Designing a minibinder for ribosomal RNA large subunit methyltransferase H

The target is ribosomal RNA large subunit methyltransferase H from Burkholderiales, and the binder is a helical protein of 66 residues. All structures and changes in binding described here are computed predictions; none is measured.

Target sequence: MKLWLLAVGQRMPRWVDEAYADYAKRLPPETPLLLKEIKAEARSSSISAEAVMEREAQRIEAAVPAGARLVTLDERGQRLTTAALAEALQHWRQEGRDVALVIGGADGLAPRLKQKADTLLRLSDLTLPHGLVRVLLAEQLYRAHSLLSGHPYHRA

Starting binder: DEEEDLKRIAKMIQDYEESGDIEDIKEVIKELKKLAEKYKNDEELREILEHLIKIFEKALERMESY

Co-folded model of the target and the binder:
């Protein structure tokens, strides 16, 4: 099965791209982490945050692989611990469906997509720049994999 | 106090992302370490702060190798 990271935002700073790639490459070939960058909607004072989020949601939906489990990040979601994510990762591998992990833009993710999600995860209580969110998620996925495989990384 | 600390570190991280300055990332790491110690008894917050420290220390290491 494949993990698809659908992240709103293109042309990230080099350090973001490098950090993300470093963690993504550490995942096993059976469960690769594949990035799909989603074009962010241009913001202006005349466009509501809700309209921005909905336009981005349409682009995200078009990018979701057929039959994939939809997982979104939301501050009201399940708390993401290494153990909880490891359990989820093990379950997803056993189920065999691809998983689409969705990171919204600067205004967040359209409520419509969150309502469609099979799972809501809460990454942290911090308000993080959206480029960093993709790096943190990749690091957390590798840490969860390390726990499942017994690799000492998860303890560091 | 906690909310103010979290707003401050989020601002510092955002400033680093905009500047790309090696001194800014060093200040981010320094502040993250102070907060991880300050909130060491809040396991959820400490864990995420430690993950962020690891991420930024790796980023700094890459910048210093250029």
């Amino acid at each position: 099965m494949k993990l698809w990271l659908l992240a709103v935002g293109q042309r990230m700073p080099r350090w973001v791209d490098e950090a993300y790639a470093d963690y993504a490459k550490r995942l096993p070939p059976e469960t690769p982490l594949l990035l799909k960058e989603i074009k962010a909607e241009a913001r202006s004072s005349s466009i509501s945050a809700e309209a921005v989020m909905e336009r981005e949601a349409q682009r995200i939906e078009a990018a979701v692989p057929a039959g994939a489990r939809l997982v979104t990040l939301d501050e009201r979601g399940q708390r993401l611990t290494t153990a909880a994510l490891a359990e989820a990762l093990q379950h997803w591998r056993q189920e065999g469906r691809d998983v689409a992990l969705v990171i919204g833009g600067a205004d967040g993710l359209a409520p419509r997509l969150k309502q469609k999600a099979d799972t809501l995860l809460r990454l942290s209580d911090l308000t993080l720049p959206h480029g960093l969110v993709r790096v943190l998620l990749a690091e957390q996925l590798y840490r969860a994999h390390s726990l499942l495989s017994g690799h000492p990384y998860h303890r560091a | 106090d906690e909310e103010e600390d979290l707003k401050r570190i989020a601002k510092m991280i955002q400033d680093y992302e905009e500047s790309g300055d090696i001194e800014d990332i060093k200040e981010v790491i320094k502040e993250l370490k102070k907060l991880a110690e300050k909130y060491k008894n809040d396991e959820e917050l400490r864990e995420i702060l430690e993950h962020l420290i690891k991420i930024f220390e790796k980023a700094l290491e890459r910048m210093e190798s250029y």

The target's site includes a helix carrying W15, E18, D22 and Y23, a loop from L123 to P129, and a second helix running from H130 through hydrophobic L132, V135 and L136 to charged E139 and R143. Each design is compared with the baseline, the best design so far. Substituted residues are always the binder's, and the partners they touch are the target's.

1. Can I order Y16Q, replacing a helix 1 tyrosine that rests on W15, without losing binding? Yes, predicted binding holds steady. Glutamine keeps the contact and adds a hydrogen bond to W15, which may offset the lost ring. The baseline stays.

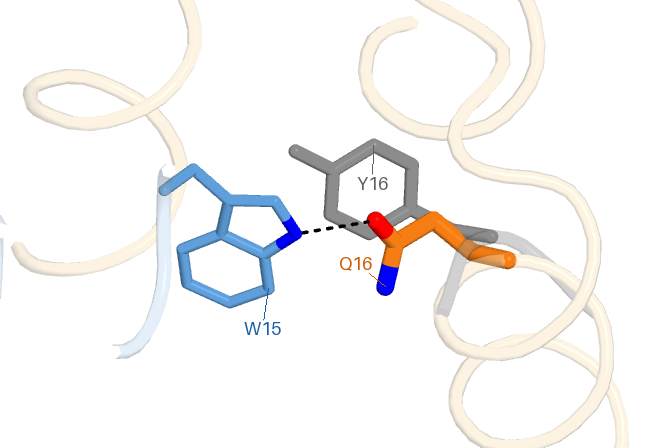
Y16Q beside target W15, with the old side chain gray, the new one orange and target residues blue. Each close-up shows one of several predicted models, with close polar atoms joined by dashes; only those that persist from model to model count as bonds in the text.

2. Keep, cut or indifferent on I48V, where the helix 3 isoleucine meets S124, L126 and L136? Indifferent; modelled binding is flat, so I48 remains. Valine no longer reaches L136, but binder H51 now does, perhaps compensating.

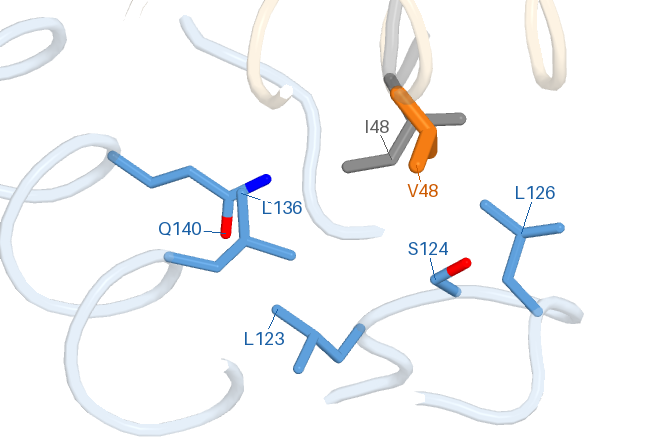
I48V with target S124, L126 and L136.

3. True or false: with I55V, shortening a helix 3 residue nestled among Y23, V135, L136 and E139, the binder no longer matches the baseline? True, it is predicted to bind less well and is dropped. No reliable bound arrangement emerges, suggesting that this largely hydrophobic pocket needs isoleucine's extra carbon.

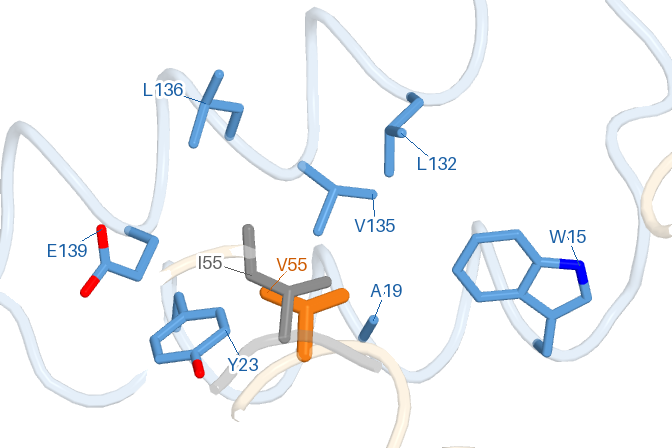
I55V with target Y23, V135, L136 and E139.

4. Is Y16F, which removes the hydroxyl from the ring against W15, worse than the baseline? No, predicted binding is far better, and this becomes the baseline. Phenylalanine still lies against W15, so the contacts hardly explain the gain. The spot may prefer a wholly nonpolar side chain to either tyrosine or glutamine.

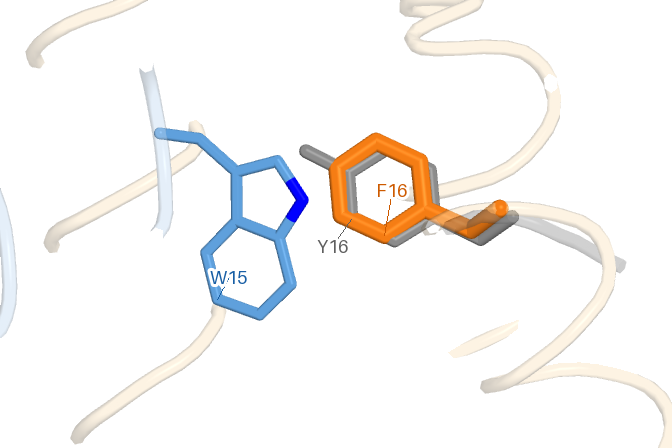
Y16F beside target W15.

5. What's the verdict on R62G, given that this helix 3 arginine lies along E18 and A19 and forms a salt bridge with D22? Unfavorable: predicted binding weakens, and R62 stays. Glycine makes no lasting contact, and although binder K58 takes over the bridge, that apparently is not enough. Glycine may also loosen the helix.

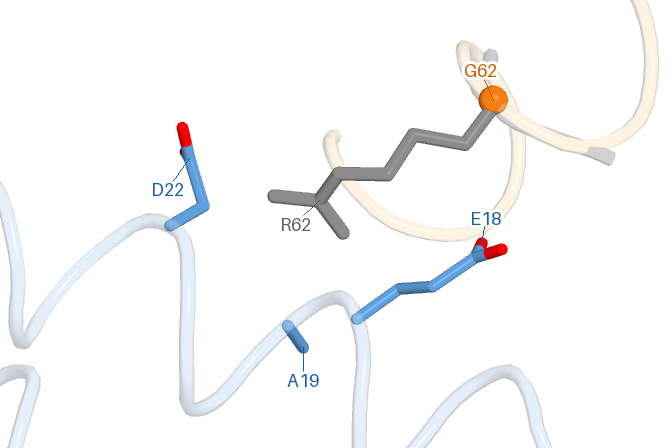
R62G with target E18, A19 and D22.

6. Is it safe to order E47N, K54D, I55L and R62N together? In helix 3, E47 pairs with R79, K54 touches Y153 near R143, I55 fills its pocket and R62 pairs with D22. No, predicted binding falls sharply, and the set is discarded. The binder finds no dependable placement. Losing two salt bridges and reshaping the pocket residue could each contribute.

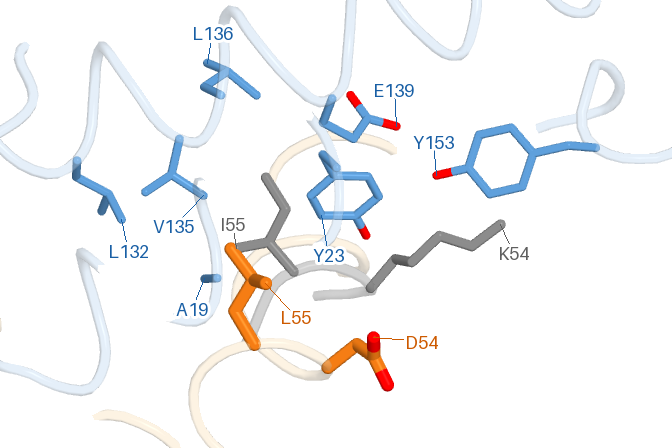
I55L and K54D with target Y23, V135, L136, E139 and Y153.

7. What's the call on E44R, E47Q, L52G and Y66F? E44 sits near the like-charged D125, E47 pairs with R79, L52 covers L132, and terminal Y66 touches R14 and hydrogen-bonds to E18. Cut; modelled binding is much worse. The binder shifts, R44 and Q47 hold no partner, and F66 meets R14, W15 and E18 without the hydrogen bond. Glycine leaves L132, a plausible but unisolated cause.

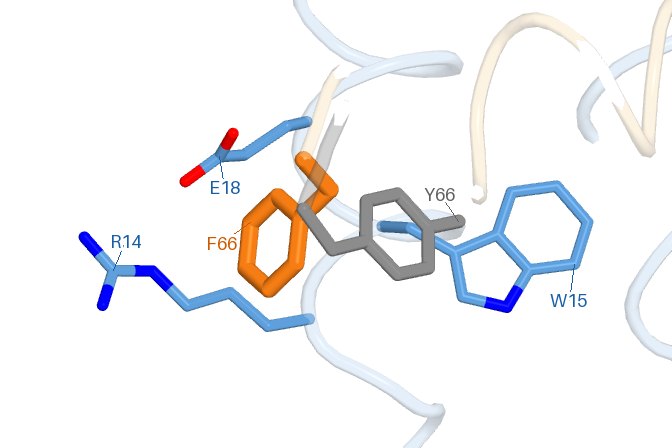
Y66F with target R14, W15 and E18, the old binder laid onto the new pose.

8. True or false: I13L, at a helix 1 position against P129 and L132, costs binding? False; predicted binding improves, making this the baseline. Leucine keeps both partners, while binder E17 gains a hydrogen bond to the H130 backbone and contact with G131. Leucine's shape may let the helix settle more snugly.

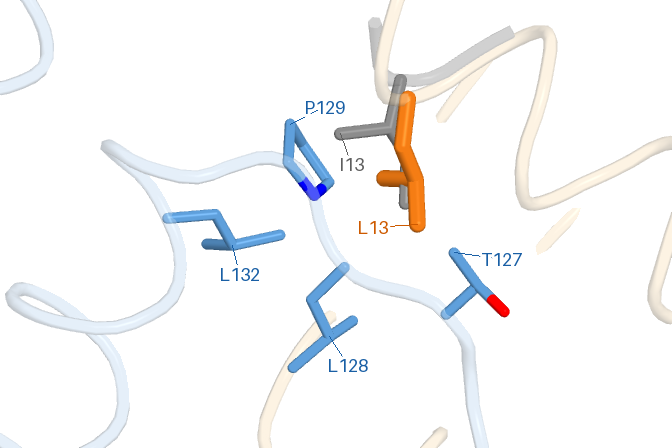
I13L with target P129 and L132.

9. Is the design with E2K, G20S, E44A and Y66R a poorer binder? E2 has no steady partner, loop residue G20 grazes W15, E44 pairs with R79 near D125, and Y66 touches R14 and E18. No, it is predicted to be better, and all four carry forward. R66 forms a salt bridge with E18, despite lying against positive R14. A44 gives up its bridge but escapes repulsion from D125, S20 skims P13 and W15, and K2 stays unengaged. The credit cannot be divided.

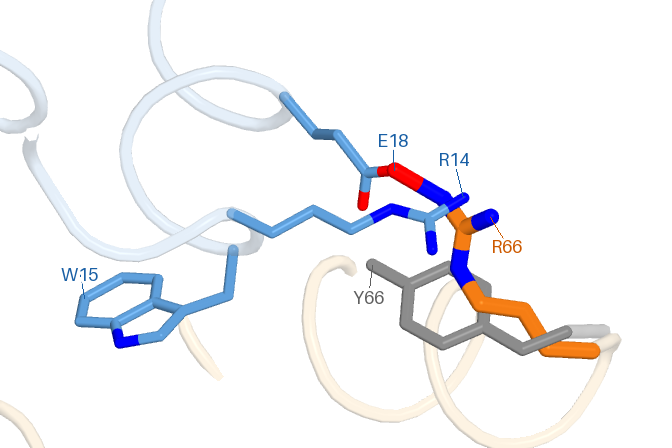
Y66R with target R14, W15 and E18.

10. What's the verdict on E17A, L45N, I48M and A59F? E17 touches P129 and hydrogen-bonds to the backbone of H130, G131 and L132; I48 meets S124, L126 and L136; L45 and A59 only brush L126 and W15, respectively. Strongly unfavorable in the prediction, so none is kept. F59 reaches W15 and N45 grazes D125, but M48 loses L136 and A17 loses every backbone bond, which may be the largest cost.

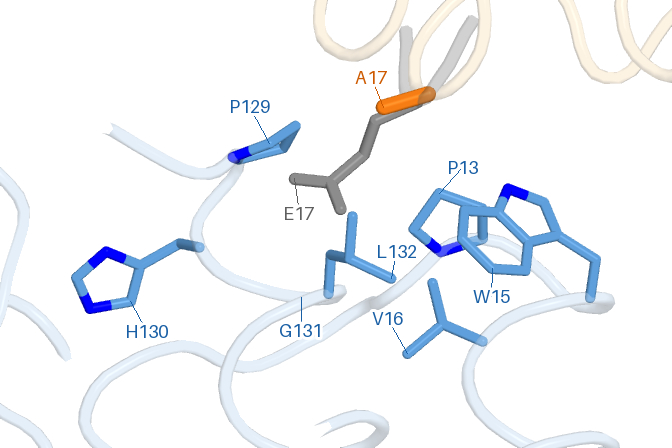
E17A with target P129, H130, G131 and L132.

11. Can I order L6I, where the helix 1 leucine leans on L126, without worry? Yes, binding is expected to hold steady, though the baseline keeps L6. Isoleucine makes the same contact, so either hydrophobic shape seems to serve.

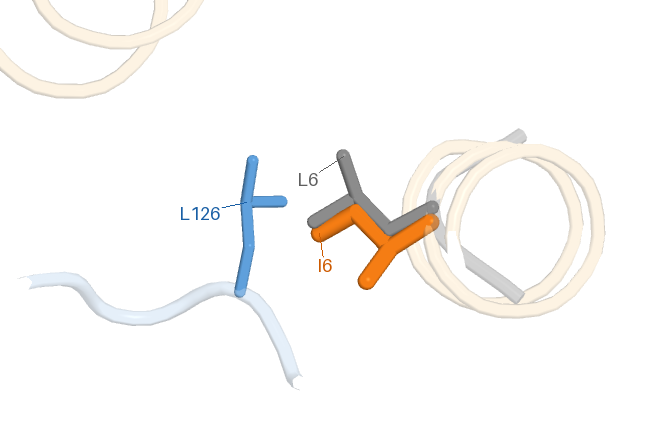
L6I beside target L126.

12. Keep or cut S20R, K54E, R62M and R66A? S20 skims P13 and W15, K54 touches Y153 near R143, and R62 and R66 pair with D22 and E18. Cut; predicted binding is far weaker. R20 and A66 lack steady partners, M62 keeps only packing, and E54 pairs with R143 but sits near negative E139. Removing both arginines from the acidic patch probably hurts, even with binder K58 bridging to D22.

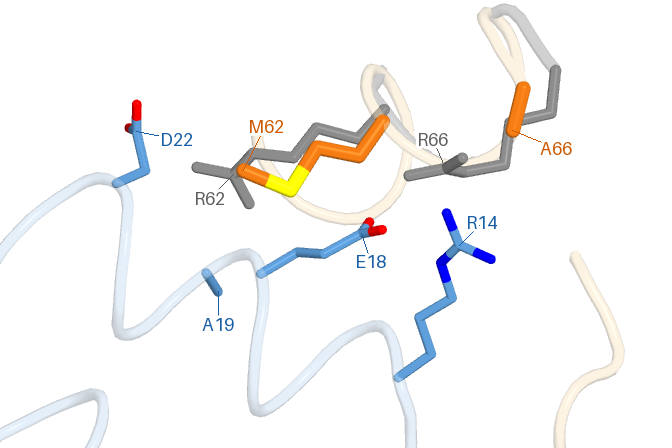
R62M and R66A with target R14, E18, A19 and D22.

13. True or false: L6W, E17I, K54V and R62K, replacing the contacts with L126, the H130 to L132 backbone, Y153 and D22 respectively, weaken binding? True, by a wide predicted margin, and the baseline stands. W6 adds L128 and a hydrogen bond to the T127 backbone, K62 keeps the salt bridge, and V54 scarcely reaches Y153. I17 lies against P13, W15 and P129 but cannot accept hydrogen bonds, a likely liability.

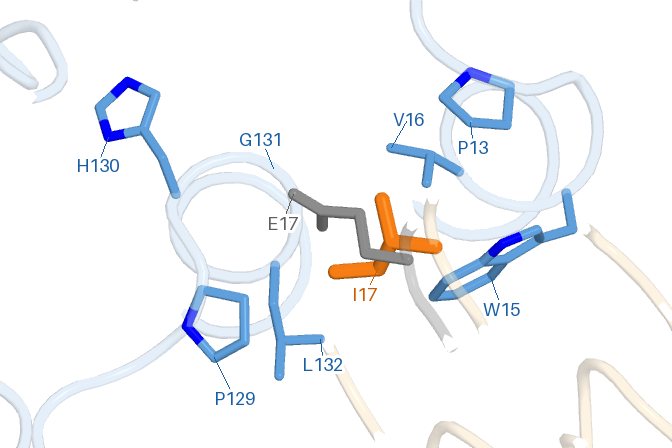
E17I with target P13, W15, P129 and H130 to L132.

14. Is E17R alone, replacing the glutamate bonded to the H130 to L132 backbone, worse than the baseline? Yes, predicted binding is far worse, so E17 stays. Arginine merely grazes P13. The first turn of a helix exposes backbone NH groups and a partial positive charge, which should suit a carboxylate and disfavor arginine.

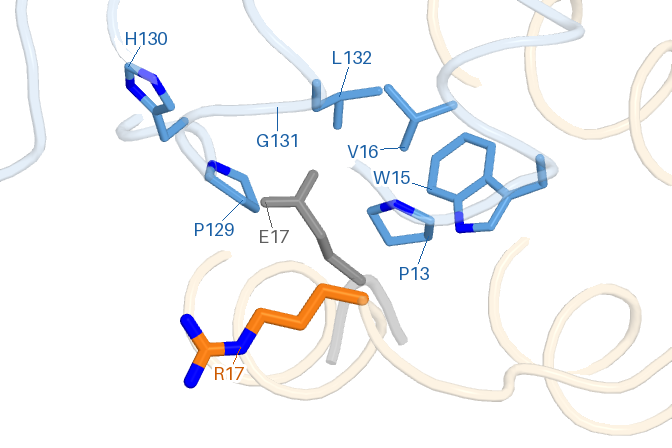
E17R with target P13 and H130 to L132.

15. What's the verdict on L13I, E17R, K54N and F56M? L13 meets P129 and L132, E17 holds the backbone, K54 touches Y153, and F56 spans W15 and L132. Very unfavorable: much weaker modelled binding, and the set is dropped. I13 and M56 both lose L132, R17 and N54 make only glancing contacts, and binder I48 loses its partners. E17R already does heavy damage alone, so the others are hard to judge.

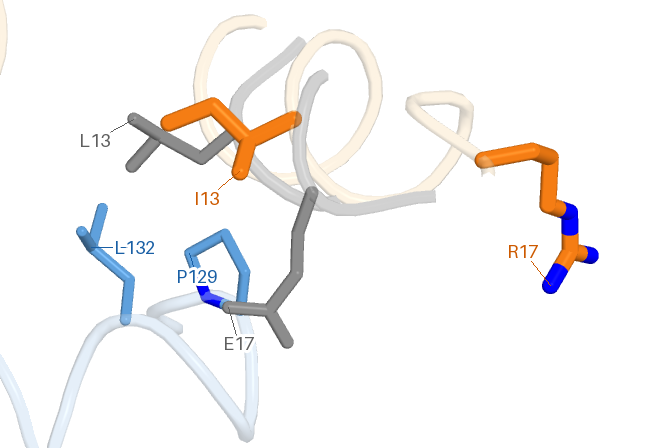
E17R and L13I with target P129 and L132, the old binder laid onto the new pose.

16. Can I order E17A by itself, trimming the residue that bonds to the H130 to L132 backbone? No, predicted binding drops, and E17 is retained. Alanine keeps only P129. The penalty is milder than arginine's, perhaps because alanine adds no bulk or opposing charge, and milder than in design 10, implying that the other substitutions there added harm.

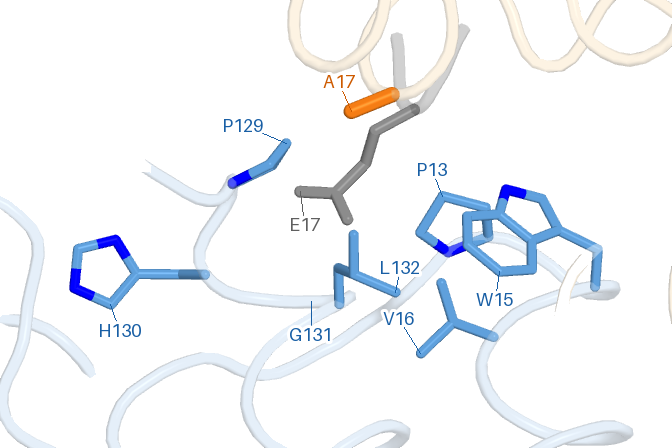
E17A with target P129, H130, G131 and L132.

17. Keep or cut S20K, at the loop serine that skims P13 and W15? Cut; computed binding worsens. Lysine finds no steady partner, while binder E17 loses its bond to H130 and binder I48 loses L126. The effect may be indirect, as the local contacts explain little.

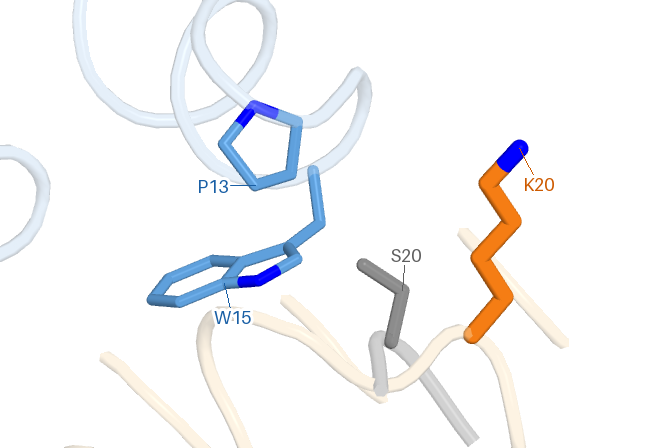
S20K with target P13 and W15.

18. True or false: H51T, L52I, K54M and A59V leave the binder weaker? In helix 3, H51 hydrogen-bonds to Q140 and R143, L52 covers L132, K54 touches Y153 near R143, and A59 brushes W15. False; predicted binding improves, and this is the new baseline. T51 trades the hydrogen bonds for contact with E139, I52 keeps L132, M54 meets E139 and Y153, and V59 rests on W15. Added packing and relief of repulsion from R143 may help, though no substitution is tested separately.

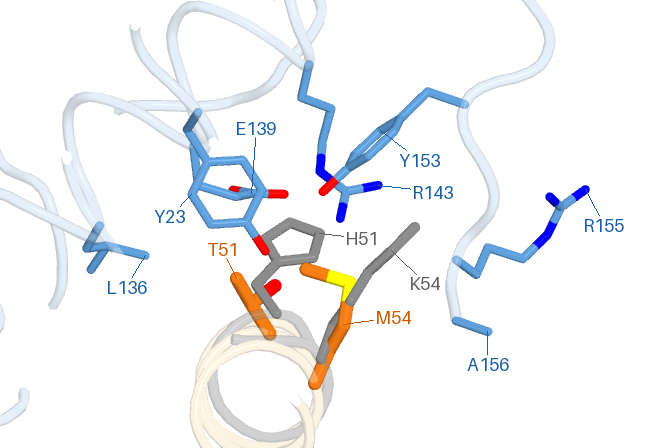
K54M and H51T with target E139, R143 and Y153.

19. Is the design with Q14I, M54N, I55E and F56W worse? Q14 grazes P129, M54 meets E139 and Y153, I55 fills its pocket, and F56 spans W15 and L132. Yes, it is predicted to be far worse and is set aside. No credible bound arrangement appears. A glutamate among hydrophobic residues and beside negative E139 is a likely cause, though the others may contribute.

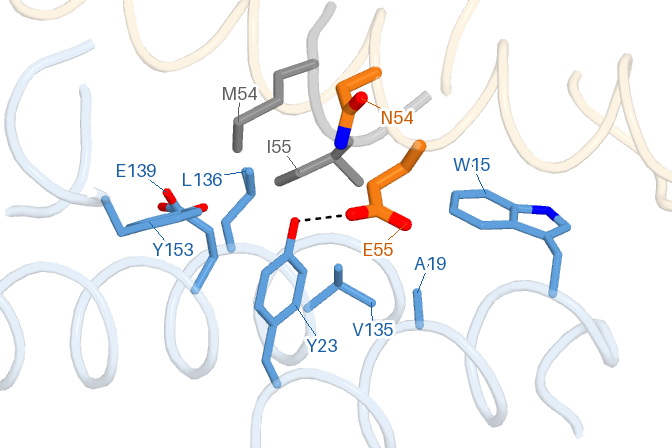
I55E and M54N with target Y23, V135, L136, E139 and Y153.

The best overall is design 18, predicted to bind far better than the start. It carries E2K, I13L, Y16F, G20S, E44A, H51T, L52I, K54M, A59V and Y66R.

Final binder: DKEEDLKRIAKMLQDFEESSDIEDIKEVIKELKKLAEKYKNDEALREILETIIMIFEKVLERMESR

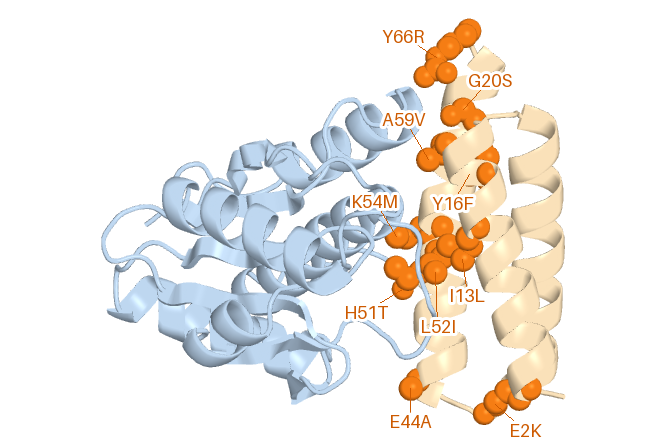
The final complex, with the target pale blue, the binder pale orange and side chains that differ from the start as orange spheres.

The predictions favor a hydrophobic face across binder helices 1 and 3: F16, F56 and V59 against target W15, L13 and I52 against target L132, and I55 in the pocket of target Y23, V135, L136 and E139. Single substitutions support phenylalanine at 16, leucine at 13 and isoleucine at 55, while positions 6 and 48 tolerate similar aliphatic residues.

Around that face, they favor binder E17 capping the target helix at H130 to L132, and binder R62 pairing with target D22. Binder R66 near target E18, and uncharged T51 and M54 near target E139, have support only in combination. They disfavor replacing binder E17, shrinking I55, putting glycine at 62 or lysine at 20, and probably burying a charge at 55.